Substitutions in a minibinder against a Fido domain-containing protein

The target was a Fido domain-containing protein from Enterobacterales, and the sequence used may represent a single domain of it. The site was a largely helical surface bordered by loops, with a mixture of nonpolar, polar and charged side chains.

Target sequence: MIFFLTVEQVIAIHDSQLETYGGLAGFRDIGLVEGMVARVENLHTYQNENDLYVLAASLLLSIARGHGFNDANKRTSVASAMVFLDMNGSSITPSEDFADFVVMAAQGFYDVHTVAETLKKLAD

Starting minibinder, 81 residues: DEEDEREKAFIKAAKRIVKKLAKKFEKLASKGGASEKAKEILEKYKELLKEIEEDEDEEKKLKKHLKKFLALLTEFFIILL

Backbone model:
């Protein structure tokens, strides 16, 4: 059984990032946030995706590129992926170049499989 | 039930991630030449984990401090970004 984050959990992560690091509060579009969360679970449920790292990468990219929040999308994307993996028994430790990797991934330089491979390399 | 297990897993995941990051920053801080910002981040992690250890009910402690655990998930971005 795979545990997926709820919309409320993603929002809680996001709000904590804004409180700590600043930025413009709120949603650009809450419907986009709801869609981001649902899309990842649908990959598993309807498309038979069982690879935790592909699911985590999909979550990361959905949040980072989806612009559902006004600010903190990249921080929220990374935090959400780390929590998702840990909830499902996989622990990753960010490398020194991981932040730069995430910035580039958010800009469209990497596909989901490249992000999944990177997350897997960071796993214990 | 399944929703209760998901919520427990979420809260425990936040704690486990913060503990792991604290260990990483402890290593960075011990290497000499560590930035003042890295040392500040380590102290934030240590302070939060200490509050949990002083409370006897781990689950209740984690729920009480959840917002702080979530806030610290990406502190490493300050140094790495």
């Amino acid at each position: 059984m795979i545990f997926f984050l709820t919309v409320e959990q993603v929002i809680a992560i996001h709000d904590s990032q804004l409180e700590t690091y600043g930025g413009l509060a709120g949603f650009r579009d809450i419907g986009l946030v709801e869609g981001m969360v649902a899309r990842v679970e649908n990959l598993h449920t309807y498309q038979n995706e069982n690879d935790l790292y592909v699911l985590a990468a999909s979550l990361l990219l959905s949040i980072a590129r989806g612009h559902g929040f006004n600010d903190a999308n990249k921080r929220t994307s990374v935090a959400s992926a780390m929590v998702f993996l840990d909830m499902n028994g996989s622990s990753i430790t960010p490398s020194e170049d991981f932040a730069d990797f995430v910035v580039m991934a958010a800009q469209g330089f990497y596909d989901v499989h490249t992000v999944a491979e990177t997350l897997k390399k960071l796993a214990d | 039930d399944e929703e209760d297990e998901r919520e427990k897993a979420f809260i425990k995941a936040a704690k486990r991630i913060v503990k792991k990051l604290a260990k990483k920053f402890e290593k960075l801080a011990s290497k000499g030449g560590a930035s003042e910002k890295a040392k500040e981040i380590l102290e934030k992690y240590k302070e939060l984990l200490k509050e949990i250890e002083e409370d006897e009910d781990e689950e209740k402690k984690l729920k009480k401090h959840l917002k702080k655990f979530l806030a610290l998930l990406t502190e490493f971005f300050i140094i790495l970004l």

Nothing was measured at the bench: all structures and outcomes here are computed predictions. In the starting model, binder helix 1 ran from the target's N-terminal residues across M82 to M87 and on to the loop around S91 to P94. Binder helix 3 lay against target residues from A12 to Y21 and from R75 to A79. A script chose the substitutions, and each variant was compared with the baseline, meaning the best design up to that point.

K20R, in binder helix 1, left predicted binding about the same. The lysine had hydrogen-bonded to target S91 and T93 and formed a salt bridge with target D124, whereas arginine only rested against S91. Those polar links may have been worth little, as is common where water competes for the same groups. The starting design remained the baseline.

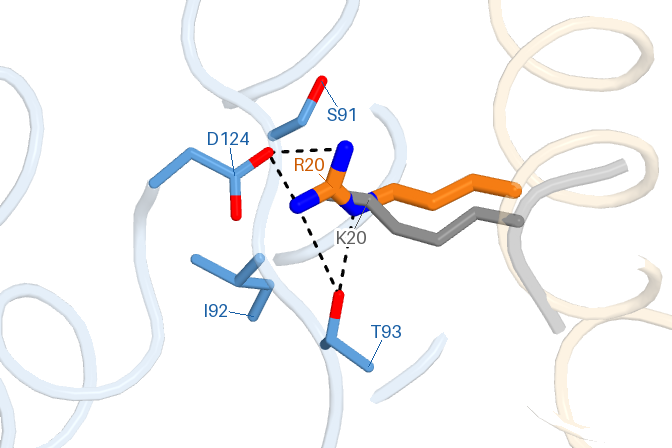
Binder K20R beside target S91, I92, T93 and D124, with the old side chain gray, the new one orange and target residues blue. These views use one predicted model apiece and draw its polar contacts as dashes; the discussion ignores those that don't recur across predictions.

L70N, in binder helix 3, ranked lower. Leucine had lain against target A12 and I13, with a backbone hydrogen bond to target Q17. Asparagine touched target I13 and S16 instead. Despite some gains elsewhere, binder F10 lost its contact with target I13, and binder T74 lost its hydrogen bond to target R75. The short polar side chain may have unsettled the surrounding packing, and leucine was kept.

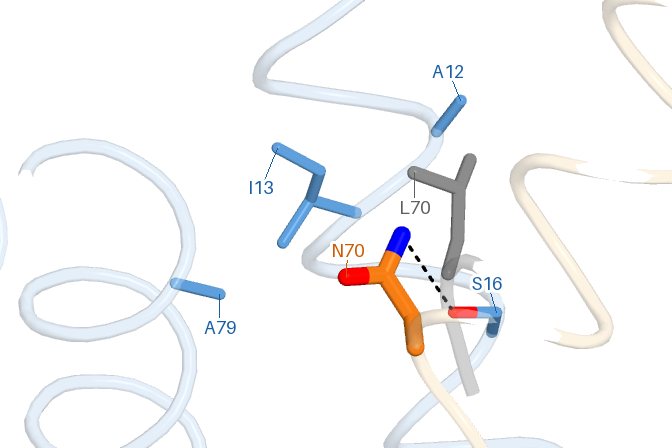
Binder L70N with target A12, I13, S16 and A79.

The combination of R6L, A9V and F10N in binder helix 1 was expected to reduce affinity sharply. In the baseline, binder R6 touched target F3, binder A9 touched target M87, and binder F10 filled a mostly nonpolar patch formed by target L5, Q9, I13, V83 and M87. The variant could not be placed reliably on the target. Replacing the phenyl ring with a small amide was a plausible cause, although this variant did not separate the three substitutions. None was retained.

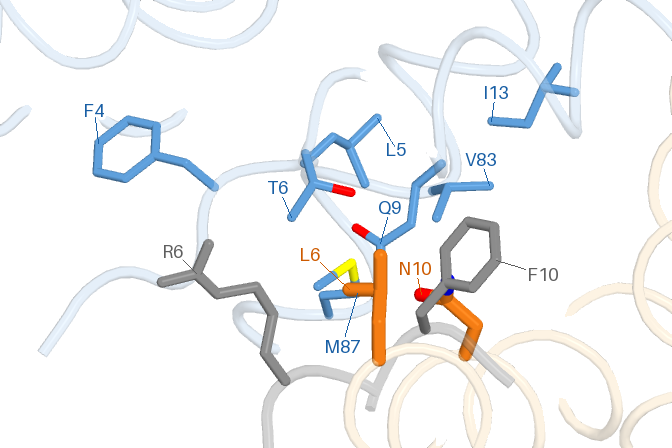
Binder F10N and R6L, laid onto the earlier design's pose, near target F4, L5, Q9, I13, V83 and M87.

With E75Y in binder helix 3, the ranking was essentially unchanged. Glutamate had both packed against and hydrogen-bonded to target Y21. Tyrosine only grazed that residue, and the hydrogen bond from binder T74 to target R75 also disappeared. The two aromatic rings made no substantial contact, and the lost bonds appeared dispensable. The baseline kept E75.

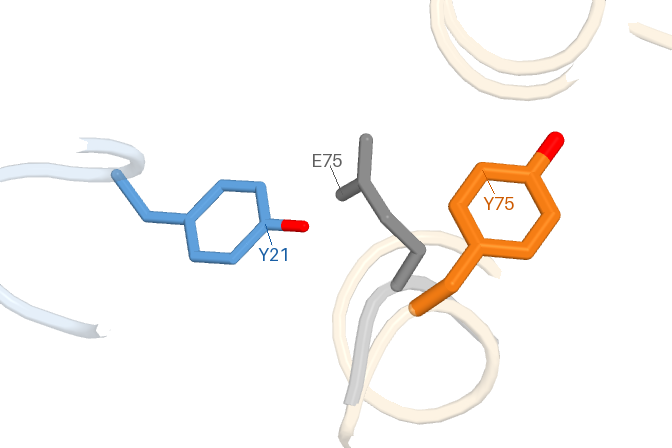
Binder E75Y next to target Y21.

R6L, A9V and I17H, made together in binder helix 1, gave much weaker predicted binding. Binder I17 had sat against target M82, V83 and D86, while positions 6 and 9 met target F3 and M87, respectively. No dependable bound arrangement emerged for the variant. A polar imidazole may have suited the methionine and valine surface poorly, but R6L and A9V were also in the earlier triple variant and could have contributed to both results. The set was dropped.

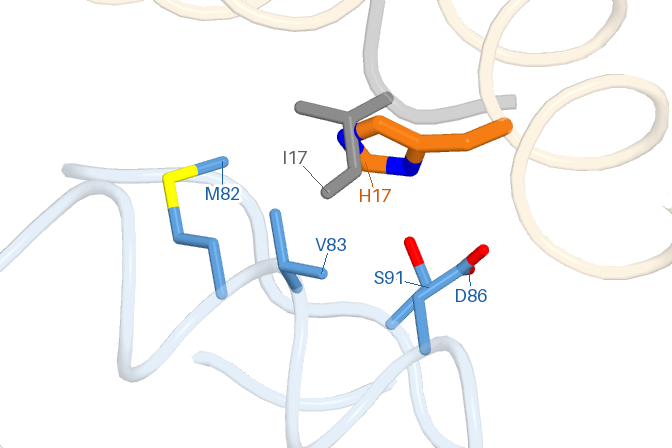
Binder I17H among target M82, V83, D86 and S91.

L70Q in binder helix 3 was expected neither to help nor to hurt. Glutamine made only glancing contact with target A12, I13 and S16, in place of leucine's firmer packing. Meanwhile binder F77 gained contact with target A79 and M82, and binder L73 lost its contact with A79. Position 70 could evidently accept a polar residue, though the contacts did not clearly explain why glutamine was tolerated and asparagine was not. The baseline stood.

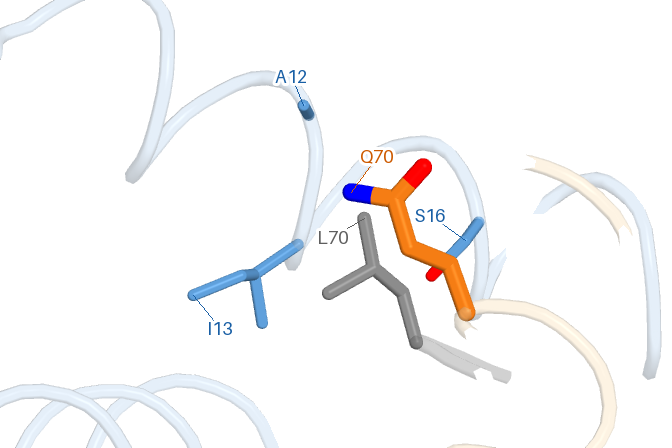
Binder L70Q with target A12, I13 and S16.

A variant carrying K24Y in binder helix 1 and T74L and F76L in helix 3 ranked about level with the baseline. Tyrosine lost the lysine's hydrogen bond to the backbone of target P94 and merely brushed that loop. Leucine at 74 gave up threonine's hydrogen bonds to target Q17 and R75 but packed against both, along with S16. Leucine at 76 had no stable partner, where phenylalanine had touched target P94. New packing by binder F77 and L81 may have offset these losses, or the lost contacts may have mattered little. The substitutions were not carried forward.

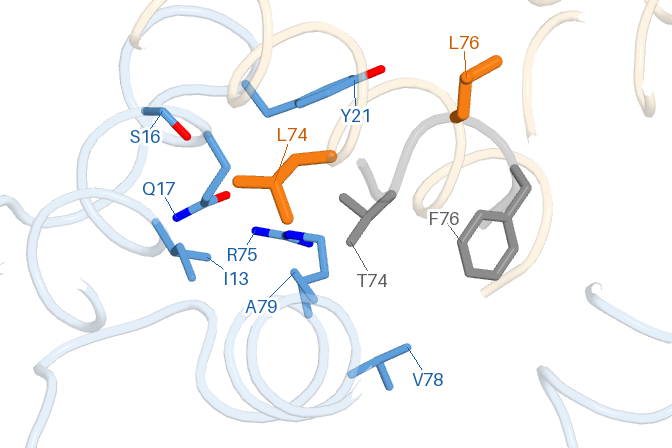
Binder T74L and F76L in the region of target S16, Q17, Y21, R75 and A79.

F10P in binder helix 1 ranked far lower. Phenylalanine had bridged target L5, Q9, I13, V83 and M87, and with proline in its place the binder's position became uncertain. Proline offers much less nonpolar surface and lacks the backbone NH that a helix uses for hydrogen bonding, so lost packing and a distorted helix were both plausible causes. The baseline retained F10.

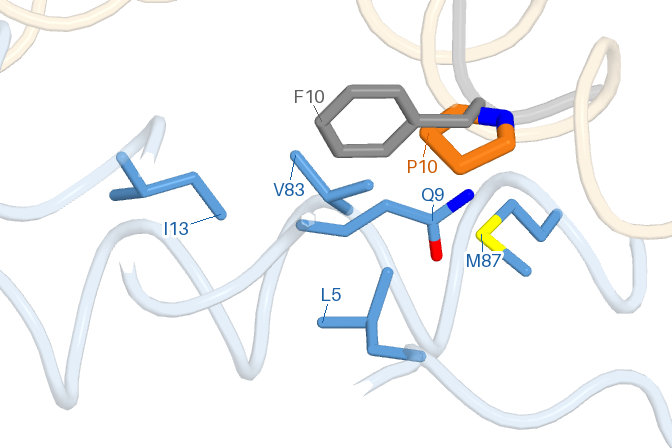
Binder F10P with target L5, Q9, I13, V83 and M87.

L81F, at the binder's C-terminus just beyond helix 3, was expected to enhance affinity. Leucine had reached only target A99, while phenylalanine also reached target R75 and V78. The larger side chain probably covered more nonpolar surface, which can include the hydrocarbon portion of an arginine. Other contacts shifted too: binder T74 gained a hydrogen bond to target S16, and binder L70 lost contact with target I13. This variant became the baseline.

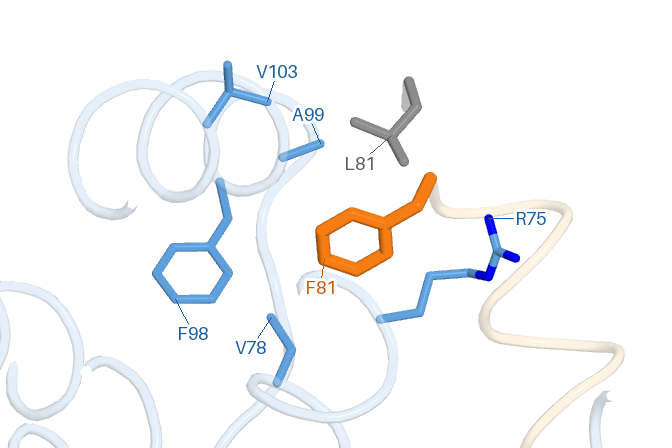
Binder L81F near target R75, V78, F98, A99 and V103.

F81Y, at the same terminal position, weakened predicted binding. Tyrosine kept the contact with target A99 but touched P94 in place of R75 and V78. The two side chains differ only by a hydroxyl, which may have been costly to bury and so steered the ring away from the surface phenylalanine had covered. Binder F81 stayed.

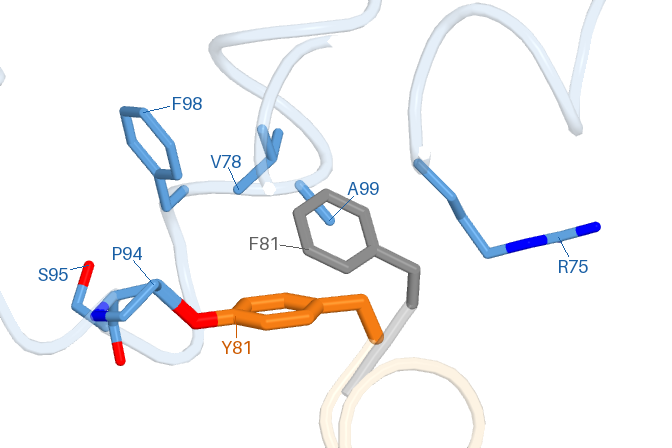
Binder F81Y among target R75, V78, P94, F98 and A99.

L70M in binder helix 3 was expected to hurt. Methionine exchanged leucine's contact with target A12 for one with I13 and preserved the backbone hydrogen bond to target S16. These small changes did not readily explain the result. With glutamine tolerated and both asparagine and methionine disfavored, hydrophobicity alone seemed a poor guide at this position. The baseline kept leucine.

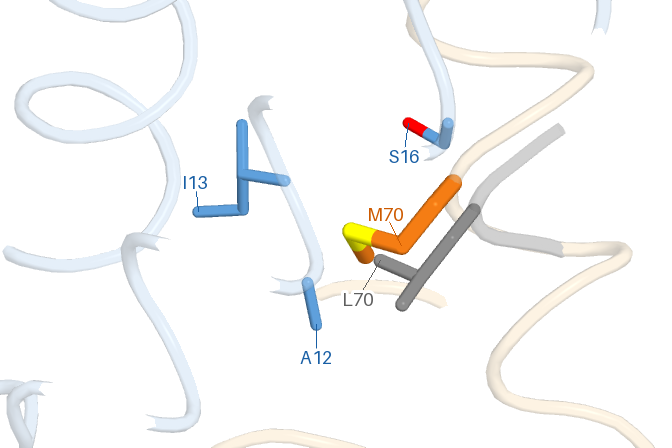
Binder L70M beside target A12, I13 and S16.

With T74A in binder helix 3, predicted binding was stronger. Threonine had hydrogen-bonded to target S16 and rested against S16 and Q17, whereas alanine lay against target Q17 and T20 without that bond. Alanine favors a helix more than the beta-branched threonine does, and its small size may have let the two helices settle together more easily. T74A joined L81F in the baseline.

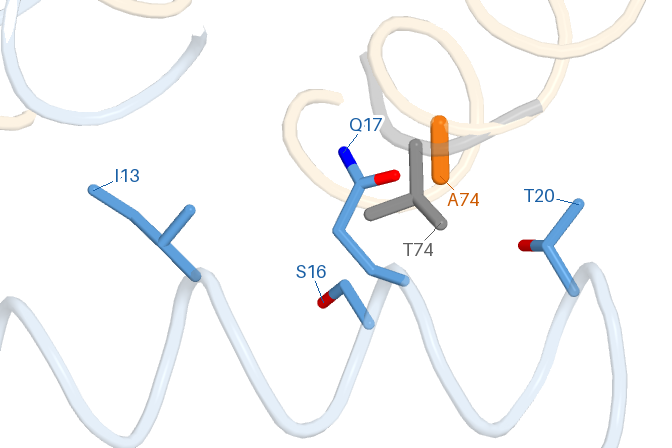
Binder T74A with target I13, S16, Q17 and T20.

A13F in binder helix 1 was expected to reduce affinity greatly. Alanine had sat against target D86 and M87, and the phenylalanine variant yielded no reliable complex. The helix probably approached the target too closely here to leave room for an aromatic ring. Alanine was retained.

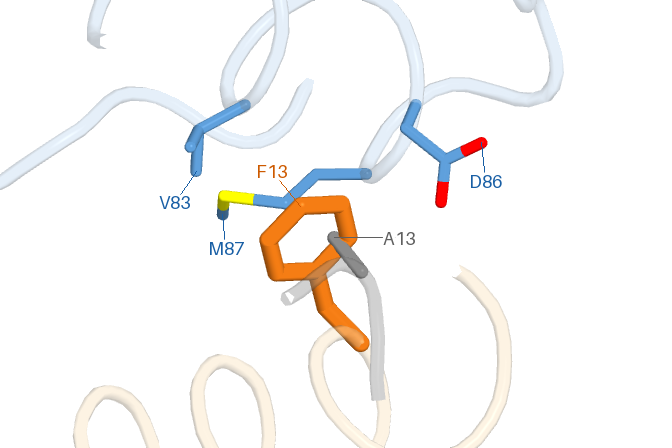
Binder A13F next to target V83, D86 and M87.

I17V in binder helix 1 made no appreciable difference to the ranking. Valine touched target M82, V83 and D86, just as isoleucine had, with minor rearrangements around binder K20 and F77. A branched nonpolar side chain one carbon smaller apparently covered this patch adequately. The baseline continued with I17.

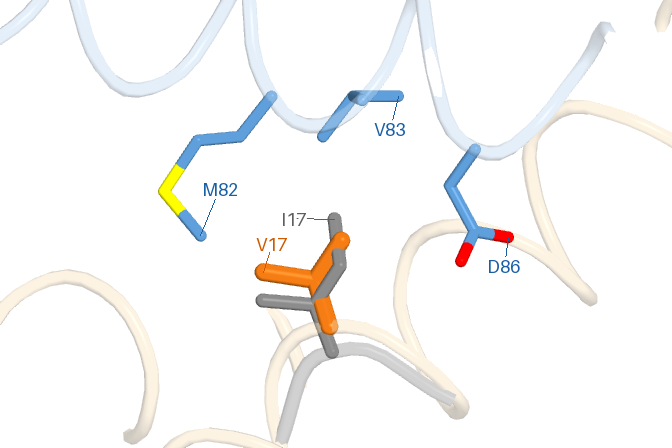
Binder I17V with target M82, V83 and D86.

R6N in binder helix 1, combined with F77M and I78H in helix 3, ranked higher. Arginine had touched target F3 and T6; asparagine kept the F3 contact and formed hydrogen bonds to target Q9 and the backbone of F4. Methionine retained phenylalanine's contacts with target V78 and A79, left M82, and reached Q17 and R75. Histidine lay against target Y21, where isoleucine had met both T20 and Y21. The short amide's new bonds and methionine's flexible fit were both plausible contributors, but no substitution was tested alone. All three entered the baseline.

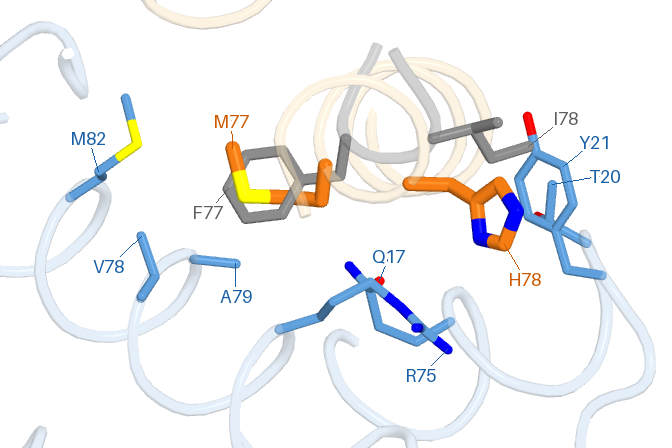
Binder F77M and I78H among target Q17, T20, Y21, R75, V78, A79 and M82.

L73R in binder helix 3 made predicted binding far weaker. Leucine had rested on target A79, and the arginine variant had no well-defined placement. A long, charged side chain was probably hard to accommodate against this nonpolar part of the target. The substitution was discarded.

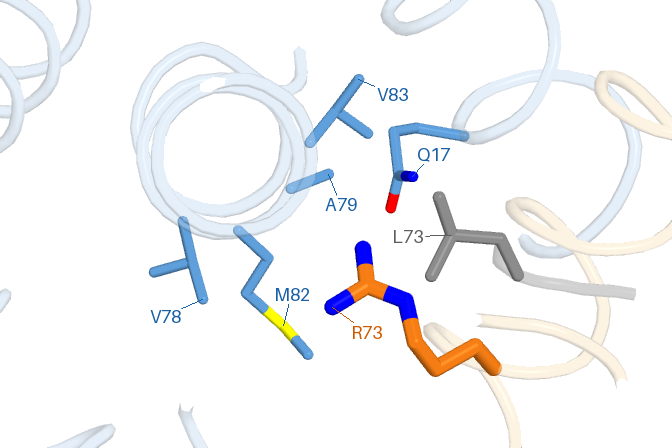
Binder L73R near target Q17, V78, A79, M82 and V83.

The best design overall carried R6N, T74A, F77M, I78H and L81F. It ranked far higher than the starting design, and its interface was predicted with confidence.

Final minibinder: DEEDENEKAFIKAAKRIVKKLAKKFEKLASKGGASEKAKEILEKYKELLKEIEEDEDEEKKLKKHLKKFLALLAEFMHILF

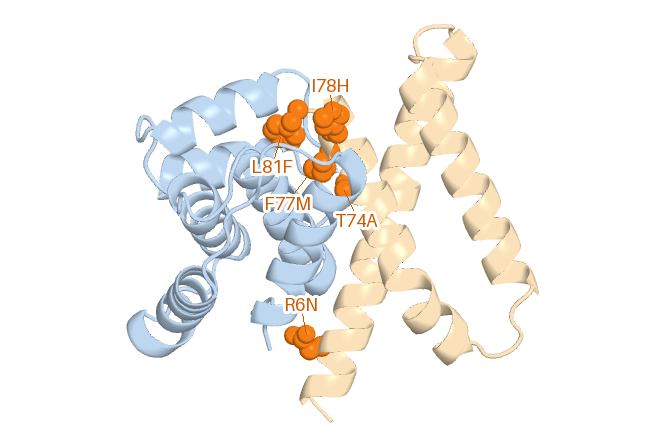
The whole final complex, with the target pale blue, the binder pale orange and the side chains that differ from the start shown as orange spheres.

Taken together, the predictions favored a binder that covered the target's nonpolar patches with well-fitted side chains. These were phenylalanine at binder position 10 against target L5, I13, V83 and M87, leucine at 73 against target A79, and phenylalanine at 81, which in the final model met target R75, V78, F98, A99 and V102. Isoleucine or valine served at 17, over target M82 and V83. Alanine was favored at 13 and 74, where the helices appeared to pass closely, and nothing tried at 70 improved on leucine. Asparagine at 6, methionine at 77 and histidine at 78 were favored as a set, while the hydrogen bonds from binder positions 20 and 75 seemed dispensable.

The predictions argued most strongly against proline at binder position 10, a bulky ring at 13, arginine at 73, and R6L with A9V alongside either F10N or I17H. They also disfavored a hydroxyl on the ring at 81 and asparagine or methionine at 70.